# Editing an antibody Fv against a cyanobacterial DUF2584 protein

The starting design was an antibody Fv that sat on its target, a DUF2584 family protein from Cyanophyceae, mainly through its heavy-chain CDRs.

Target sequence: MGMPCQVNSILKLKTAKGYPAVLELGSRHEVNKHGYRIFPIDVPLCLVNEHWQAHADVVIDKLTWQQQTTSLQFRIVRVYETPFMMQ

Starting design: VH: EVQLVESGGGLVQPGGSLRLSCAASGFTLSVTLIHWVRQAPGKGLEWVASINLLIGATSYADSVKGRFTISADTSKNTAYLQMNSLRAEDTAVYYCARLVASPNYNSLMIAYWGQGTLVTVSS VL: DIQMTQSPSSLSASVGDRVTITCRASQSISNNVAWYQQKPGKAPKLLIYSASTLQSGVPSRFSGSRSGTDFTLTISSLQPEDFATYYCQQLDSSGRVATFGQGTKVEIK

Backbone model:
């Protein structure tokens, strides 16, 4: 029997809760999300905020599950010159 | 190369207004955080204001709140400090500075500074 | 409001001396503490960030440390070019609010 997990194809972070304060190419960030979530490792993901605005691509380097929490370590790999809205 | 160039300083009478500019090059202002820091002659550094254009947030020191407004024009890659109701104690060199995140996790620092622009408030 | 109380306000030292400058935060704060060097007529130069991480291009004689609310800048062997004023500076976790210590002038003995 597997763990209950959510699969995600983007990284959505709230401004007040883990969204990077500034976007700097190569900067590293660690955040926690509630629940056991599945994210692709070592591939670019679109980073979006709570308003579904995309400003950057990230790559998740490490994913850890413990105590109903998903811990993510990621880095900024691309910063867009023109942000766009996701649907 | 990252550069910040302040302009707009000068002599102004008490109660007057002045707008400082911080022209940025070598990085995109819209995804970064800019600080204004001032230094009165012979005194220490004093933080004044900041703007985070990524989230649309501004912050001000109590000494300038209600009188100064920080803003930016991303099409010109330039930040501004509008200073109203100026007082003698606002006399200082005004620096703009860029906050960066480092490759270390969740690490923030103010790493890049302009050369400053002098504001003199005198009757 | 966070206060950063820097000591001493000035010191005299000779080339080769070990110099220690301390900042105390008025309450528990994040590790977003930096140290700056400033020479007359120049903008501040970042030396240390994250309390203890040396900025690229800064000589290894500079180091930073933290013990609780006490932050320390150490120059292990003072050089002629190190006579300057030094500031500690904290940032809140958002990076939007900064507080500077009042500065420490390091003068030649």
């Amino acid at each position: 029997m597997g763990m209950p997990c959510q699969v995600n194809s983007i990284l959505k972070l709230k401004t007040a809760k883990g969204y990077p304060a500034v976007l700097e190419l190569g900067s590293r960030h660690e955040v926690n999300k509630h629940g056991y979530r599945i994210f692709p490792i070592d591939v670019p993901l679109c980073l979006v905020n709570e308003h579904w605005q995309a400003h950057a691509d990230v790559v998740i380097d490490k994913l850890t599950w413990q105590q109903q929490t998903t811990s993510l370590q990621f880095r900024i790999v691309r910063v867009y010159e023109t942000p766009f809205m996701m649907q | 190369e990252v550069q910040l160039v302040e302009s707009g300083g000068g002599l102004v009478q008490p109660g007057g207004s002045l707008r400082l500019s911080c022209a940025a090059s070598g990085f995109t202002l819209s995804v970064t955080l800019i600080h204004w820091v001032r230094q009165a002659p012979g005194k220490g550094l004093e933080w004044v204001a900041s703007i985070n254009l990524l989230i649309g947030a501004t912050s001000y020191a109590d000494s300038v709140k209600g009188r100064f407004t920080i803003s930016a024009d991303t099409s010109k890659n330039t930040a501004y400090l509008q200073m109203n109701s100026l007082r003698a104690e606002d006399t200082a060199v005004y620096y703009c500075a860029r906050l960066v995140a480092s490759p270390n996790y969740n690490s923030l620092m103010i790493a890049y500074w302009g050369q400053g622009t002098l504001v003199t408030v005198s009757s | 409001d966070i206060q950063m109380t820097q000591s001493p306000s000035s010191l005299s030292a000779s080339v080769g001396d070990r110099v220690t400058i301390t900042c105390r935060a008025s309450q528990s704060i994040s590790n977003n503490v930096a140290w700056y060097q400033q020479k007359p007529g120049k903008a501040p130069k970042l030396l240390i960030y994250s309390a203890s991480t040396l900025q690229s291009g800064v000589p290894s004689r500079f180091s930073g440390s933290r013990s609780g609310t006490d932050f320390t800048l150490t120059i292990s062997s003072l050089q002629p070019e190190d006579f300057a004023t030094y500031y500690c500076q904290q940032l809140d976790s958002s990076g939007r609010v900064a507080t500077f210590g009042q500065g420490t002038k390091v003068e030649i003995k």

Binder residues carry H: (heavy) or L: (light), target residues have no prefix, and numbering is sequential along each chain. All structures and binding effects here were computed and would need confirming by experiment.

The CDRs gathered around the target loop from Y19 to E24. H:V31 in CDR-H1 paired backbones with L23, while H:N52 in CDR-H2 hydrogen-bonded to the A21 backbone. In CDR-H3, H:R98 formed a salt bridge with E24, and H:Y105 reached the neighbouring strand at R28 and H29.

## H:N52D and H:L99F

For this binder, H:N52D with H:L99F was predicted to hinder binding severely. H:N52 had bonded to the A21 backbone and H:L99 had rested on V22, but the mutant could not be placed reliably. A charge beside the backbone or a bulkier ring could each have been responsible. Neither edit was kept.

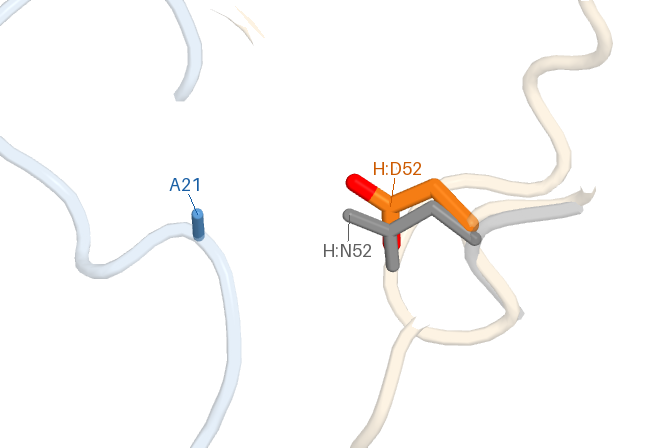
H:N52D near target A21, overlaid on the earlier pose, with the old side chain gray, the new one orange and target residues blue. In every panel, a dashed line is a polar contact in that particular model; the discussion ignores those that don't recur across predictions.

## H:S30R

H:S30R moved predicted binding upward. Serine had made no lasting contact, whereas arginine hydrogen-bonded to H55 and the backbones of Y80 and E81, and lay against P83. Its length and hydrogen-bond donors apparently brought the target's C-terminal loop within reach. This mutant became the running best.

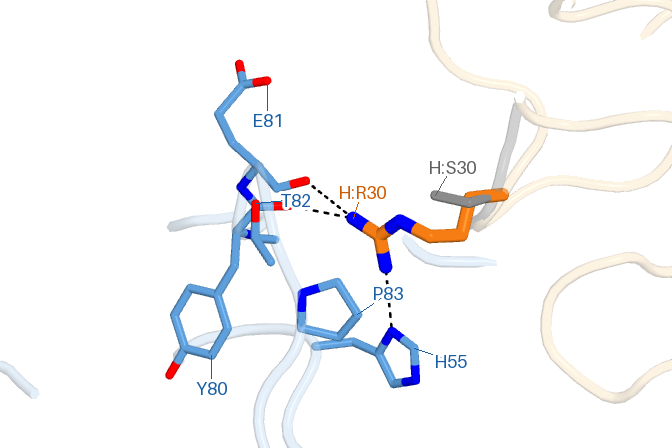
H:S30R with target H55, Y80, E81, T82 and P83.

## H:V31T and H:I110L

H:V31T with H:I110L was expected to leave the Fv binding less tightly. Threonine preserved valine's backbone bond to L23 and its packing with L23 and V79, and H:110 in CDR-H3 engaged the target in neither form. Elsewhere, H:L54 lost touch with V22. A hydroxyl may suit this nonpolar patch poorly, but the contacts explained little. Both edits were dropped.

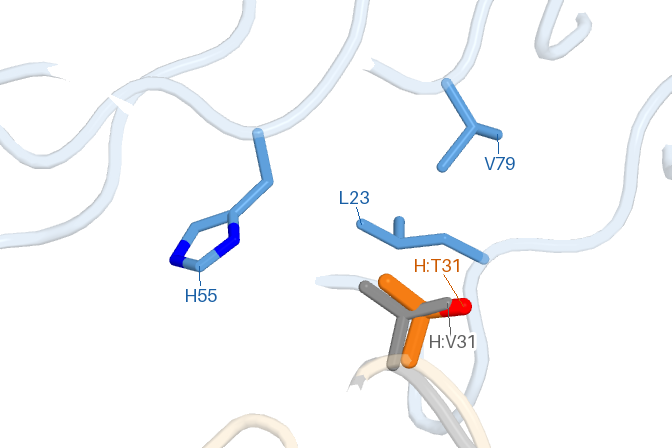
H:V31T with target L23, H55 and V79.

## H:A101N and H:Y105M

With H:A101N and H:Y105M, the modelled complex was more stable. In CDR-H3, H:A101 had only grazed the target, while asparagine hydrogen-bonded to E24 and the V22 backbone and leaned on S27. Methionine gave up tyrosine's hydrogen bond to Q73 but covered R28, H29, Q73 and now E30.

The new contacts seemingly outweighed some losses, including the bonds from H:R30 to E81 and from H:N106 to R28, though neither edit could be credited alone. Both entered the running best.

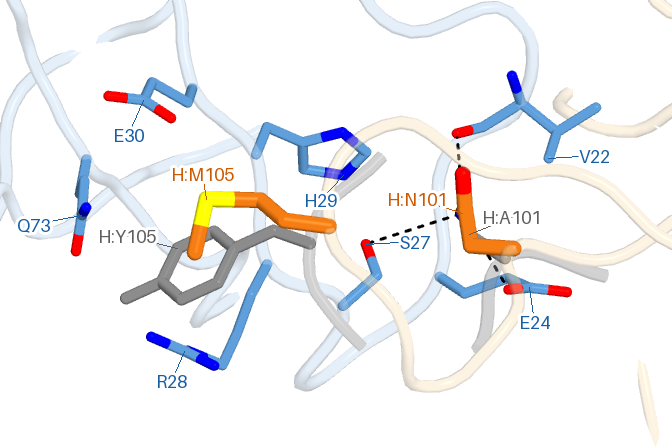
H:A101N and H:Y105M with target V22, E24, S27 to E30 and Q73.

## H:V100P and H:N101T

H:V100P with H:N101T greatly hindered predicted binding. H:V100 had lain against E24, beside the hydrogen bonds of H:N101, and no dependable pose emerged for their replacements. Proline may have distorted CDR-H3, or threonine may have lacked asparagine's reach. The running best stood.

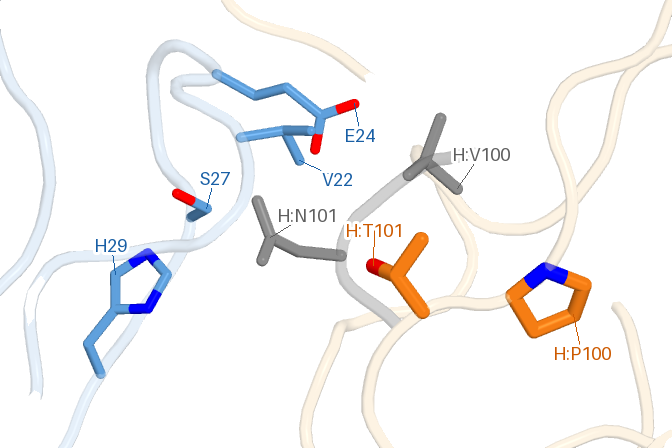
H:V100P and H:N101T overlaid on the earlier pose, with target V22, E24, S27 and H29.

## H:N101Y and H:L108I

H:N101Y with H:L108I moved predicted binding in neither direction. Tyrosine traded asparagine's side-chain bonds for one to the A21 backbone and for packing against P20, V22 and H29 as well as S27. Isoleucine lost leucine's contact with A21, and the H:R98 salt bridge disappeared. Gains and losses may have cancelled, and the edits were not carried forward.

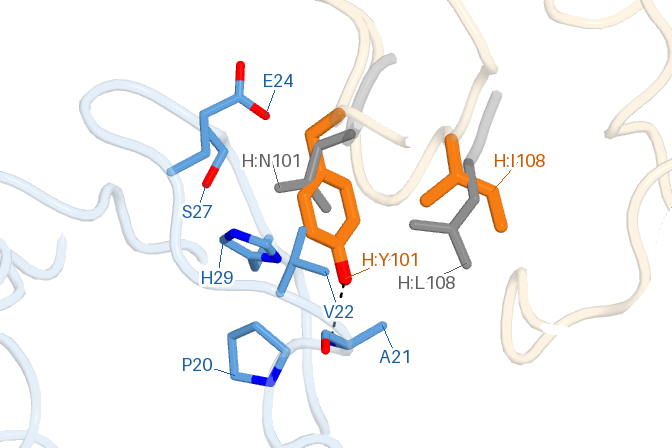
H:N101Y and H:L108I with target P20, A21, V22, E24, S27 and H29.

## H:R30L and H:N106K

H:R30L with H:N106K was expected to leave the Fv binding far less tightly. Leucine could not supply arginine's hydrogen bonds to H55 and Y80, and lysine replaced an amide that had bonded to the E30 backbone. Either loss might have mattered, but the mutant's position was too uncertain to tell. Both edits were discarded.

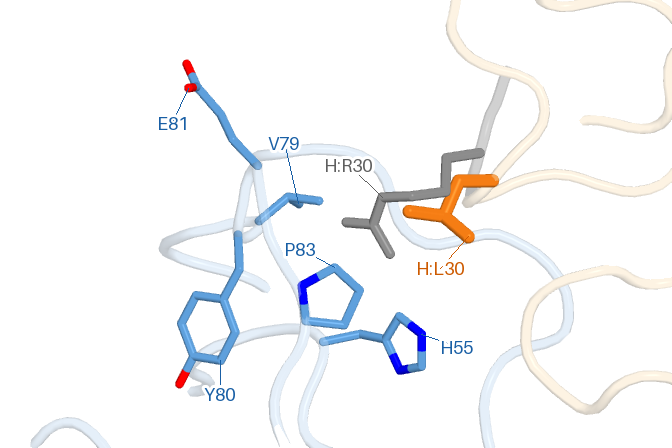
H:R30L with target H55, V79, Y80, E81 and P83.

## H:N52Y and H:N106T

Once the binder acquired H:N52Y and H:N106T, the computed complex was much less stable. The asparagines had bonded to the backbones of A21 and E30, and the mutant found no convincing fit. Crowding of the target loop by tyrosine was one possible cause, and threonine's shorter reach another. Neither was retained.

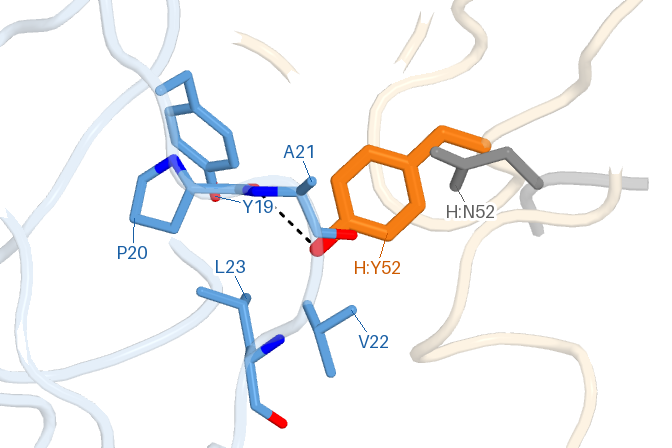
H:N52Y with target Y19 to L23.

## H:V31S

H:V31S was predicted to hinder binding. Serine still touched L23 but lost the backbone bond to it and the contact with V79, while H:R30 let go of H55 and P83. Together with the threonine mutant, this suggested that valine's nonpolar side chain helped seat CDR-H1. Valine stayed.

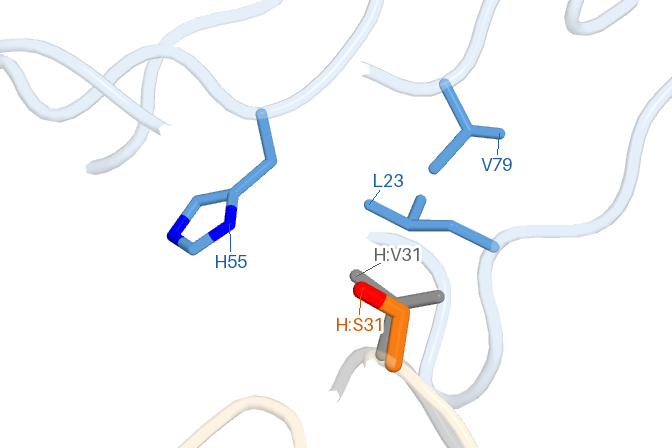
H:V31S with target L23, H55 and V79.

## H:L54A and H:L108E

H:L54A with H:L108E sent predicted binding sharply downward. In CDR-H2, H:L54 had nestled among Y19, L23 and H55, whereas alanine offered only a backbone bond to H55. Glutamate still met A21, but put a charge against a nonpolar residue. H:V100 and H:N101 also lost contacts with E24. Lost packing and the new charge were both plausible causes, and the pair was dropped.

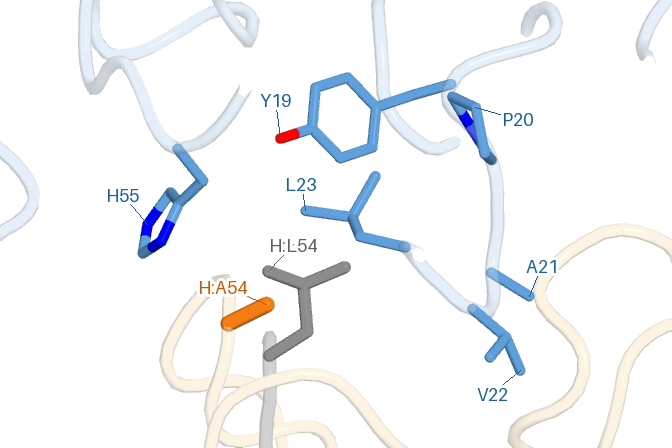
H:L54A with target Y19 to L23 and H55.

## H:T28R and H:T32S

H:T28R with H:T32S was expected to leave the Fv binding more tightly. In CDR-H1, H:T28 had made no stable contact, and arginine only brushed V79, Y80 and E81. H:S32 skimmed V22 as threonine had, and H:L54 regained its contact there. Attraction to acidic E81 may have helped, but such light contacts did not settle the cause. Both edits joined the running best.

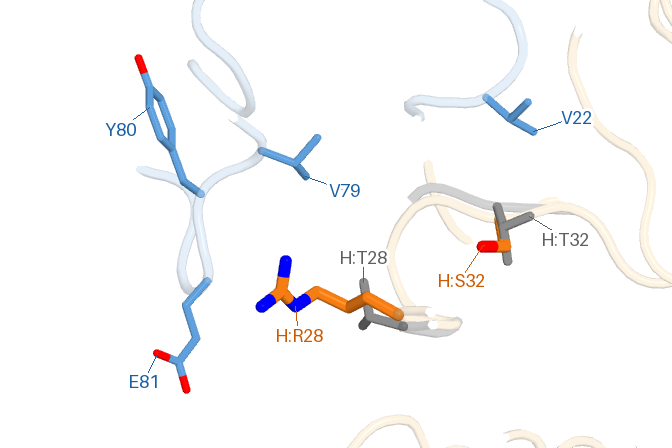
H:T28R and H:T32S with target V22, V79, Y80 and E81.

## H:N52P and L:S94T

With H:N52P and L:S94T, the modelled complex was about as stable as before. Proline gave up the bond to the A21 backbone, and L:94 in CDR-L3 stayed at the fringe of A21. H:I55 gained contact with A21 as H:L108 lost it, and H:L99 left V22. The H:52 hydrogen bond thus appeared dispensable here. The running best was unchanged.

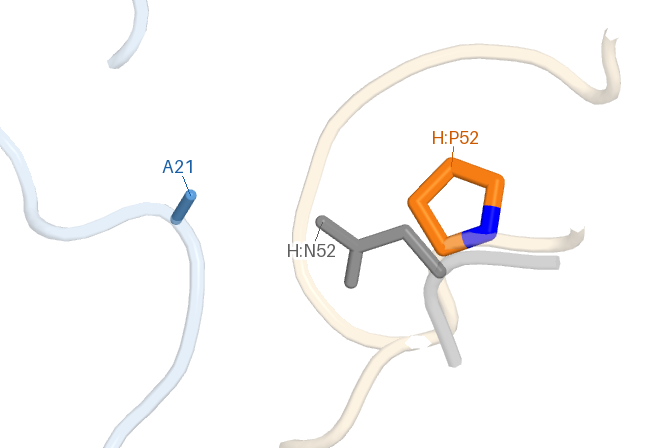
H:N52P with target A21.

## H:S32M

H:S32M strongly hindered predicted binding. Like serine, methionine hardly met the target, but other contacts gave way: H:R30 with P83, H:V31 with V79, and H:N52 with A21. The larger side chain probably displaced its neighbours, so serine was kept.

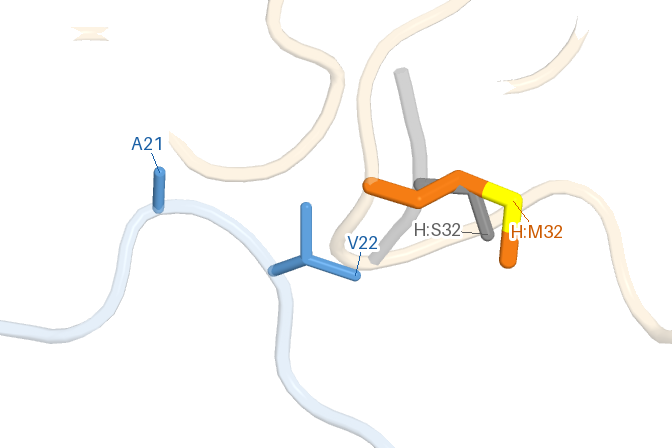
H:S32M with target A21 and V22.

## H:R28Y

H:R28Y left predicted binding roughly level. The ring lay against V79, Y80 and E81, which arginine had only brushed, but H:R98 lost its salt bridge with E24. Closer packing at this edge brought no evident net gain, and arginine remained.

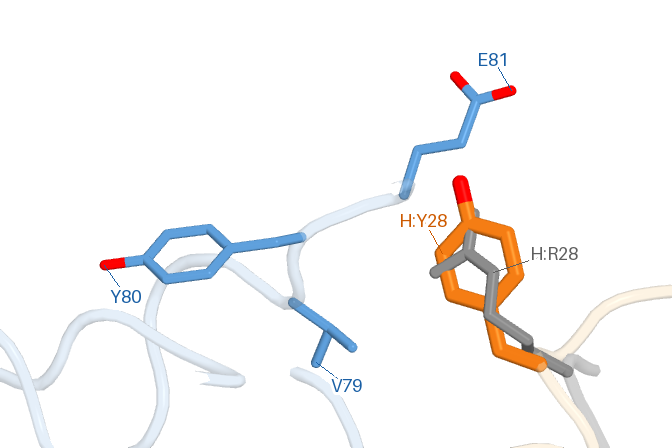
H:R28Y with target V79, Y80 and E81.

## H:S32Y and H:L108Y

H:S32Y with H:L108Y was expected to leave the Fv binding much less tightly. Both tyrosines added contacts, H:Y32 against V22 and E24 and H:Y108 through a bond to the A21 backbone. However, H:N52 lost its own bond there, H:L54 left V22 and H:V100 left E24. As with methionine, bulk at H:32 may have upset the fit, though H:L108Y could have contributed. Neither was kept.

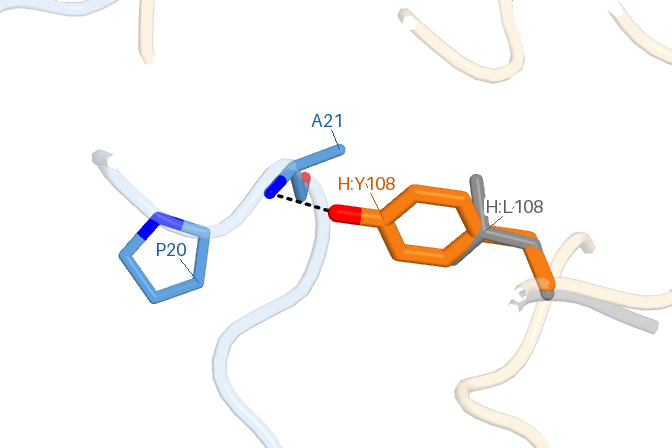
H:L108Y with target P20 and A21.

## H:N52Q and H:I55W

Once the binder acquired H:N52Q and H:I55W, the computed complex was more stable. Glutamine preserved the bond to the A21 backbone. Isoleucine had touched only T15, whereas tryptophan spread across T15, Y19, N49 and H55. H:R28 also gained a bond to the Y80 backbone, while H:L54 left V22. The broad indole ring was a plausible source of the gain, although it was never tested alone. Both edits were kept.

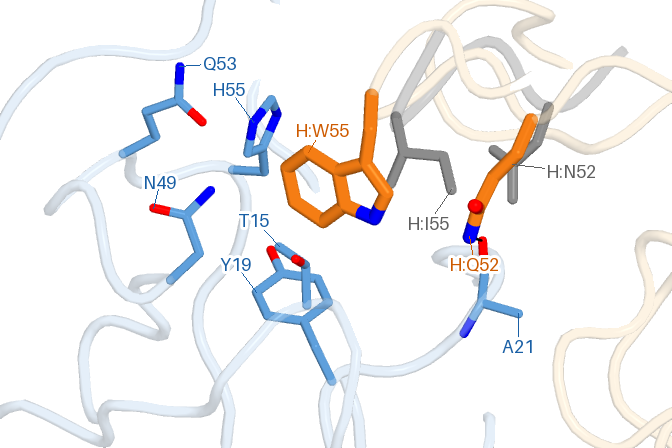
H:N52Q and H:I55W with target T15, Y19, A21, N49, Q53 and H55.

## The final design and what the target favored

The best design overall carried H:T28R, H:S30R, H:T32S, H:N52Q, H:I55W, H:A101N and H:Y105M. It was predicted to bind far better than the start, with a confidently modelled interface.

Final design: VH: EVQLVESGGGLVQPGGSLRLSCAASGFRLRVSLIHWVRQAPGKGLEWVASIQLLWGATSYADSVKGRFTISADTSKNTAYLQMNSLRAEDTAVYYCARLVNSPNMNSLMIAYWGQGTLVTVSS VL: DIQMTQSPSSLSASVGDRVTITCRASQSISNNVAWYQQKPGKAPKLLIYSASTLQSGVPSRFSGSRSGTDFTLTISSLQPEDFATYYCQQLDSSGRVATFGQGTKVEIK

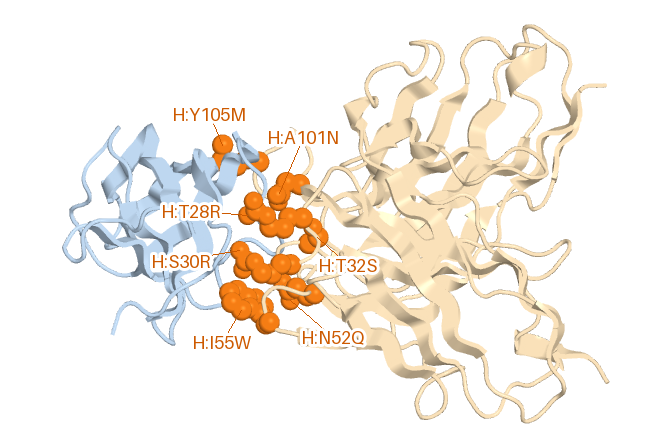
The whole final complex, with the target pale blue, the binder pale orange and side chains that differ from the start as orange spheres.

The predictions favored nonpolar packing around target Y19, L23, H55 and V79, supplied by valine at H:31, leucine at H:54 and tryptophan at H:55. Around this patch they favored side chains that could hydrogen-bond to exposed target backbone. Arginine at H:30 had the clearest support, while the amides at H:52, H:101 and H:106, arginine at H:28 and methionine packing at H:105 drew theirs from paired edits. Tyrosine was tolerated at H:28 and, within pairs, so were tyrosine at H:101 and proline at H:52.

The predictions disfavored polar side chains at H:31 and bulk at H:32, even when that bulk added contacts. On the weaker evidence of pairs, they also argued against shrinking H:54, aspartate or tyrosine at H:52, proline at H:100, replacing H:N106, and glutamate or tyrosine at H:108.